# Editing a nanobody against a Clostridium CobW/HypB/UreG domain protein

The target is a CobW/HypB/UreG nucleotide-binding domain-containing protein from Clostridium.

Target sequence: MRADLEIVCGFIEAGKTAFINALNELTKIKDEDTFIILTEDGHSKIEENSKEYKVIYFNDDISLIASKIKVAICQYKPYKIIIEYNGTYTMEEFYKTYAETLNKYCRLKCVYYIINGRTFLYYFKNLSELFIPYIENSNLILINNCKEITNKEIDEIYHIISSINYSGHILFSDDNSAILNELRKSNLFLNNKYRKIKMNFRKRFN

Starting nanobody, numbered sequentially along the chain: QVQLVESGGGLVQPGRSLRLSCAASGYILRFGESAWYRQAPGKQRELVASIFGESYTRYADSVKGRFTISRDNGKNTVYLQMNSLKPEDTAVYYCNVGAEEYWGQGTQVTVSS

Here is the predicted structure of the unmutated complex.
Amino acid sequence: MRADLEIVCGFIEAGKTAFINALNELTKIKDEDTFIILTEDGHSKIEENSKEYKVIYFNDDISLIASKIKVAICQYKPYKIIIEYNGTYTMEEFYKTYAETLNKYCRLKCVYYIINGRTFLYYFKNLSELFIPYIENSNLILINNCKEITNKEIDEIYHIISSINYSGHILFSDDNSAILNELRKSNLFLNNKYRKIKMNFRKRFN
Amino acid sequence: QVQLVESGGGLVQPGRSLRLSCAASGYILRFGESAWYRQAPGKQRELVASIFGESYTRYADSVKGRFTISRDNGKNTVYLQMNSLKPEDTAVYYCNVGAEEYWGQGTQVTVSS
Repeated sequence: MRADLEIVCGFIEAGKTAFINALNELTKIKDEDTFIILTEDGHSKIEENSKEYKVIYFNDDISLIASKIKVAICQYKPYKIIIEYNGTYTMEEFYKTYAETLNKYCRLKCVYYIINGRTFLYYFKNLSELFIPYIENSNLILINNCKEITNKEIDEIYHIISSINYSGHILFSDDNSAILNELRKSNLFLNNKYRKIKMNFRKRFN
Repeated sequence: QVQLVESGGGLVQPGRSLRLSCAASGYILRFGESAWYRQAPGKQRELVASIFGESYTRYADSVKGRFTISRDNGKNTVYLQMNSLKPEDTAVYYCNVGAEEYWGQGTQVTVSS
């Protein structure tokens, strides 16, 4: 059976590593190994549990990420792979690589997009082309750092995102420490059986 | 056209509960901010609670722990569950969507012994 692949996208310091930690806490299953592939040198650390998570840091050319994933699958045979994907790499490049090489070894289950709520409106105004592909193709979008912005700003962010992706889930969090509770409150991660059914609500790309 | 219809207000004794409802038409609640505001006589309108997306909520300090905002997206309705009511909660309560863009007509809540 192919491993499940989940992708966590976002710019540096949006909270991707904190999201991965929260996701792992909610979705961990005894005796199901999860591999985490980090594609950037972040400021937060993944919590390494001895036998449940293995962390691989990837600091090579993105063209080599497929082979790294393939080796990890073949060598460790994990149930799930989570990729922390650098927001500066294009989604088109990844989906092409996935369609050509990775789909034999893993099934793309879910794409998460982590947005820094403090900076989104400014950067979207000036650089919307960097955001739109990630917004369009994500199953769940988390707006982080909302404690520092007004209700009007949150509402504006929500309208922009929902106008681009009306079918995905949109969640908000005050900061990194609140992410776990917000995911728990959403009921999207109630258990692995239910979680798989719920998180497979979008068709695969390709 | 956006229409917001509040219901559930009334006169209650201190310590009791009320549940306010706001049914929306012409605005899809799950795609935006929904909120409850209140205005006591002679005071400015104040935010009581707001909800964004699935479950992200904010509350005024004076109601935190006693009031709960929620939403039924199937009925396009936002609720305010008000527990442990105090005389200070006496006000006209307004449904609001779009971060102050659209308002209901208000429903009176009076907490009196």

All structures and outcomes here are computed from models of the binding interface, not measured.

## Round 1: S55A and Y56E

The nanobody's CDR2 loop receives S55A and Y56E, and predicted binding is weaker. S55 originally rests against target K185, with a backbone hydrogen bond between them. Y56 lies against target C146, F172, S173 and D174 and hydrogen bonds to D174. The variant cannot be placed reliably. Replacing an aromatic ring with a negative charge beside D174 is a plausible cause, but the two edits cannot be separated.

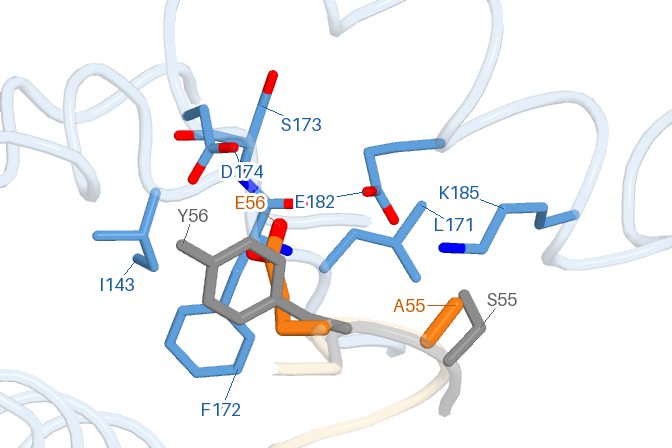
S55A and Y56E overlaid on the earlier pose near target F172, D174 and K185, with old side chains gray, new ones orange and target residues blue. These views use one predicted model apiece and draw its polar contacts as dashes; the discussion ignores those that don't recur across predictions.

## Round 2: E54A

E54A, also in CDR2, weakens predicted binding. The glutamate only grazes target L171, yet with alanine the model finds no convincing binding arrangement. So faint a contact does not explain the loss. The starting design remains the template.

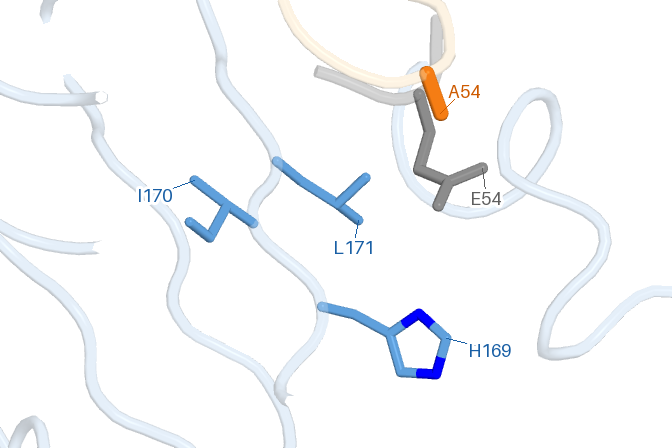
E54A beside target H169, I170 and L171.

## Round 3: R58S

With R58S in CDR2, predicted binding is weaker. The arginine hydrogen bonds to target N151 and to the backbone of target C146 and I149. Serine is probably too short to span these partners, and the variant's position on the target becomes uncertain.

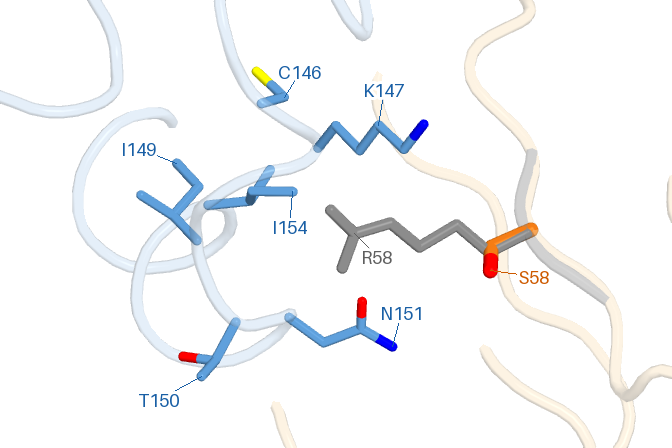
R58S overlaid on the earlier pose near target C146, I149 and N151.

## Round 4: F31Y

F31Y in CDR1 leaves predicted binding about the same. Both rings only brush target Y158 and H159, so the added hydroxyl appears to find nothing useful to do. The template keeps F31.

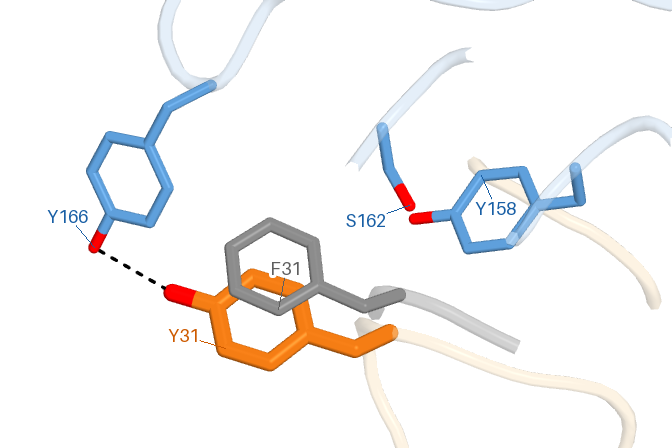
F31Y near target Y158, S162 and Y166.

## Round 5: E33L

E33L in CDR1 makes predicted binding stronger, and the variant becomes the template. The glutamate lies against target D155, with a backbone hydrogen bond between them, whereas leucine settles against target N151. Binder Y56 also loses contact with target C146. The gain may come from removing a negative charge beside another: a residue can touch the target closely and still be a poor chemical match.

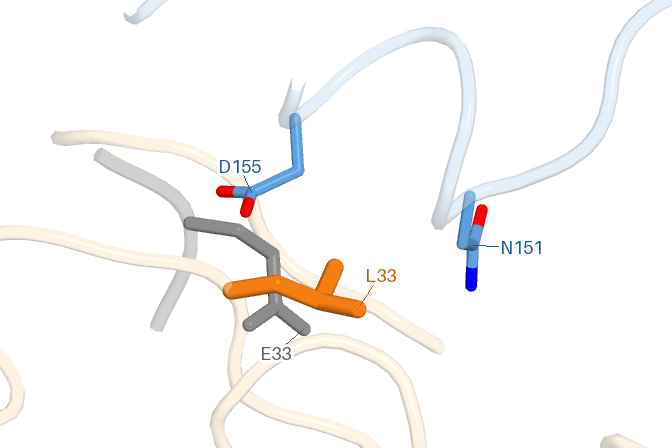
E33L with target N151 and D155.

## Round 6: G32T

Predicted binding is weaker after G32T in CDR1. Where glycine scarcely reaches target D155, threonine hydrogen bonds to it. Binder L33 gains packing and a backbone hydrogen bond with D155, and Y56 regains target C146. These added contacts do not account for the result. Perhaps the loop needs a backbone shape that glycine adopts more easily, so G32 stays.

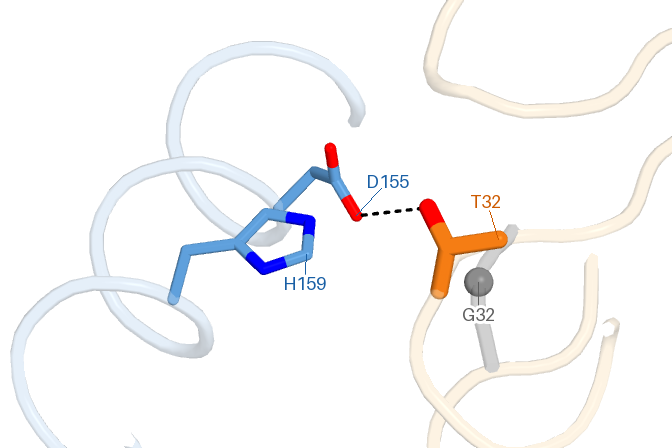
G32T with target D155 and H159.

## Round 7: F31Q and R58I

Pairing F31Q with R58I makes predicted binding much weaker, and no dependable complex emerges. In the template, F31 has no consistent target contact, while R58 hydrogen bonds to target C146, I149 and N151 and leans on I154. An isoleucine side chain cannot form hydrogen bonds. Given round 3, R58I is the likelier cause, although F31Q may contribute.

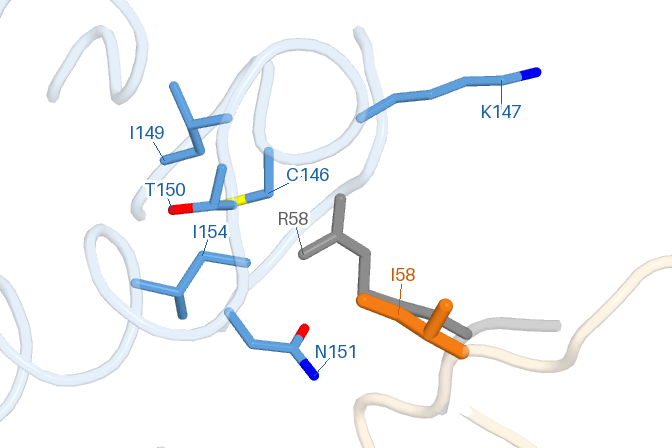
R58I near target C146, I149, N151 and I154.

## Round 8: L33G and F52L

L33G in CDR1 and F52L in CDR2 together give stronger predicted binding, and both enter the template. Position 33 exchanges its packing on target N151 for a backbone hydrogen bond to D155. F52 contacts target I154, while L52 contacts both I154 and N151.

Elsewhere, binder E54 gains a hydrogen bond to the backbone of target I170, R58 loses contact with target I154, and A99 with target D155. Smaller side chains may let the loops settle differently, but this round alone cannot credit either edit.

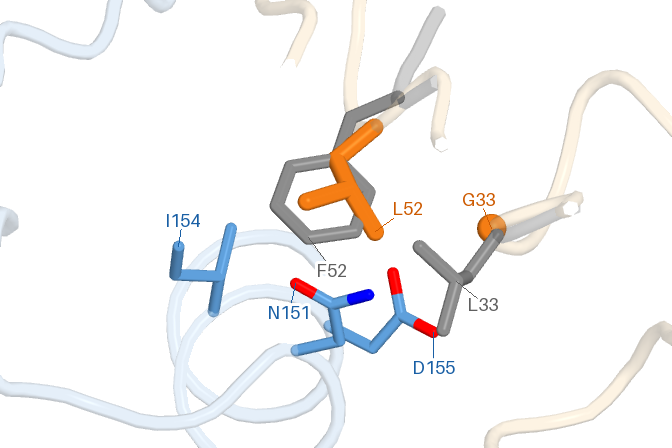
L33G and F52L with target N151, I154 and D155.

## Round 9: R58H

R58H leaves predicted binding much weaker, with no trustworthy placement on the target. Histidine can form hydrogen bonds, but it is shorter than arginine and usually uncharged. It probably cannot bridge target N151 and the backbone of C146 and I149 as arginine's broad guanidinium tip does.

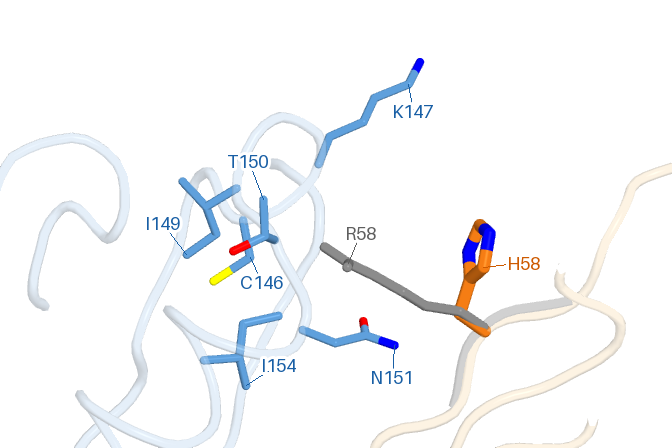
R58H overlaid on the earlier pose near target C146, I149 and N151.

## Round 10: G33L

Restoring leucine with G33L strengthens predicted binding, and the edit is carried forward. L33 keeps glycine's backbone hydrogen bond to target D155 and adds packing against N151 and D155. Binder L52 trades target N151 for Y158 and F172, and R30 gains a backbone hydrogen bond with target Y158. The bond from E54 to target I170 disappears, as does the contact of Y56 with target S173.

This template differs from that of round 5 only by F52L. The gain in round 8 therefore appears to belong to F52L, with L33G carried along despite its cost.

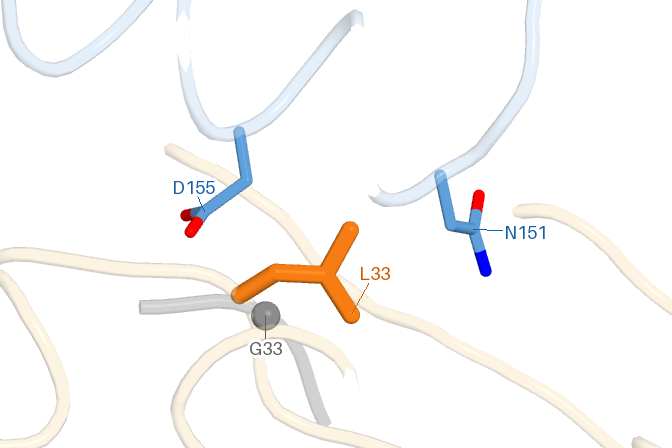
G33L with target N151 and D155.

## Round 11: L52W

Under L52W, predicted binding is far weaker. Leucine nestles against target I154, Y158 and F172. Tryptophan keeps I154 and touches N151 but loses both aromatic partners. Binder L33 also parts from target N151, and A99 from target K152. Since leucine outperforms phenylalanine too, this hydrophobic patch seems to suit a compact aliphatic side chain better than a bulky ring.

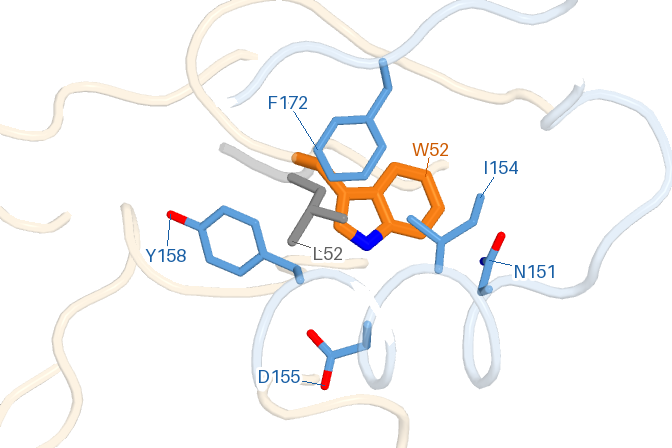
L52W among target N151, I154, Y158 and F172.

## Round 12: S55G

S55G makes no appreciable difference to predicted binding. Serine's packing and backbone hydrogen bond with target K185 fade to a light touch, while binder E54 comes to rest on target L171. Either the K185 contact contributes little or the new one compensates. The template retains S55.

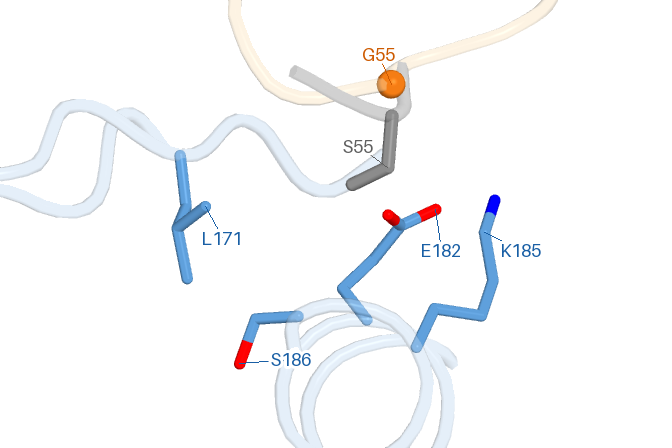
S55G near target L171, E182 and K185.

## Round 13: F31S

Predicted binding is essentially unchanged by F31S, and F31 stays. The template's backbone hydrogen bond from this position to target H159 gives way to marginal contact with Y158 and H159. Together with round 4, this suggests that the ring adds little to the interface.

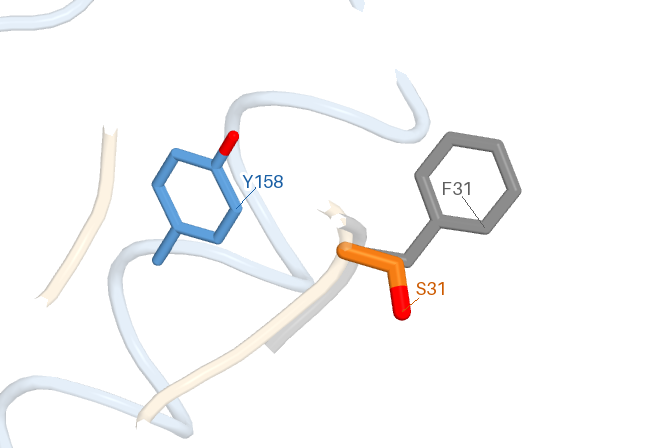
F31S beside target Y158.

## Round 14: S50D and G53P

Combining S50D and G53P in CDR2 weakens predicted binding sharply. S50 hydrogen bonds to target N151, which aspartate only skims. Proline presses on target Y158, which glycine hardly reaches. Binder E54 gains packing on target I170, and Y56 on target C146 and S173, but R30, F31 and L33 lose their backbone hydrogen bonds to target Y158, H159 and D155, respectively.

The new charge or proline's rigidity may shift the binder enough to loosen CDR1. Neither edit is tested alone.

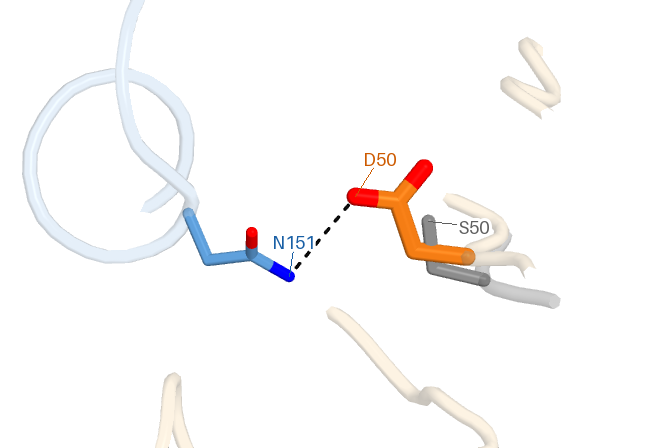
S50D beside target N151.

## Round 15: S55R

With S55R, predicted binding becomes much weaker. Serine's packing and backbone hydrogen bond with target K185 are lost, and arginine makes only glancing contact with target K185 and N187. Binder F31 also loses its bond to target H159. Glycine gives up the same K185 interactions without penalty, so arginine's bulk, or its positive charge beside a lysine, is the more likely problem.

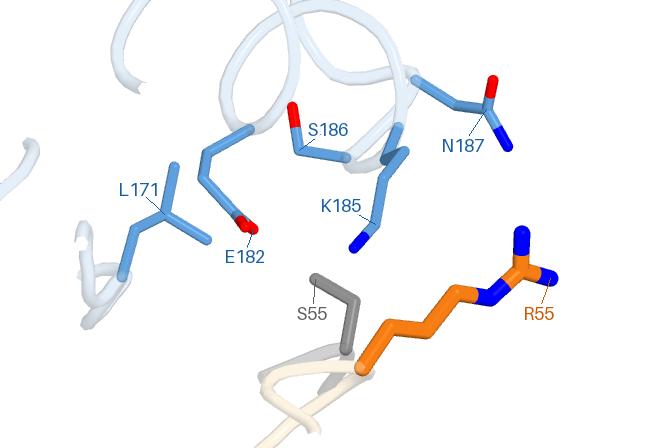
S55R near target E182, K185 and N187.

## Round 16: T57I and A99L

T57I in CDR2 and A99L in CDR3 yield far weaker predicted binding, and the model cannot settle on a complex. In the template, T57 is only just within reach of target K185, while A99 fits against target K152 and D155. Leucine may crowd those charged residues, but an effect of T57I cannot be excluded.

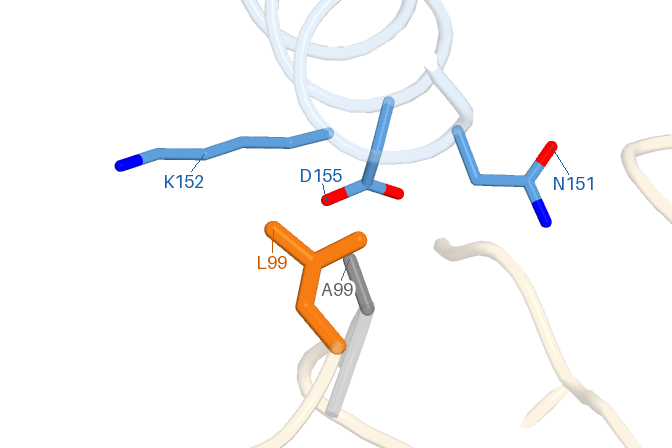
A99L near target N151, K152 and D155.

## The resulting design

The best design is the template from round 10, which carries E33L and F52L. Its predicted binding is far stronger than that of the starting nanobody, and its interface is modelled with confidence.

Final sequence: QVQLVESGGGLVQPGRSLRLSCAASGYILRFGLSAWYRQAPGKQRELVASILGESYTRYADSVKGRFTISRDNGKNTVYLQMNSLKPEDTAVYYCNVGAEEYWGQGTQVTVSS

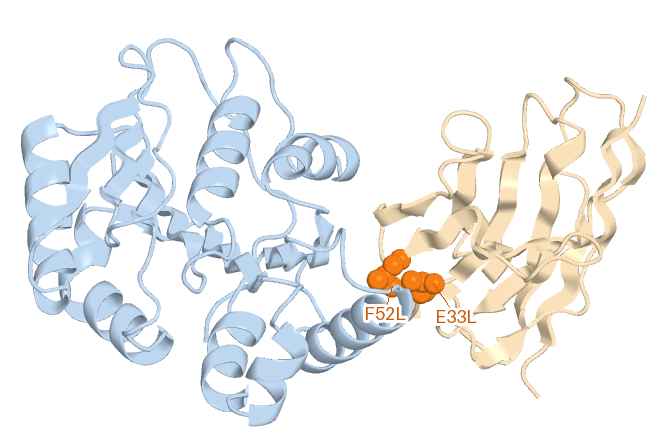
The final complex, with the target pale blue, the binder pale orange and the side chains changed by E33L and F52L as orange spheres.

## What this target wants from a binder

The predictions favor leucine at two binder positions. L33 covers N151 and D155 on a target helix without bringing an acid beside D155. L52 fits the hydrophobic patch of target I154, Y158 and F172, where larger aromatic side chains fare worse.

They also favor arginine at binder position 58, reaching target N151 and the loop backbone at C146 and I149. Every variant lacking it has weaker predicted binding. Other contacts are worth preserving, though they are tested only in paired edits: S50 hydrogen bonds to target N151, Y56 lies on target I154 and F172 and bonds to D174, and the small A99 sits against target K152 and D155.

Binder R30 and F31 add backbone hydrogen bonds with target Y158 and H159, and position 31 tolerates tyrosine or serine. Position 55, beside target K185, suits a small residue such as serine or glycine. The predictions argue against arginine there, tryptophan at 52, threonine at 32, alanine at 54, and the pairs S55A with Y56E, S50D with G53P, and T57I with A99L.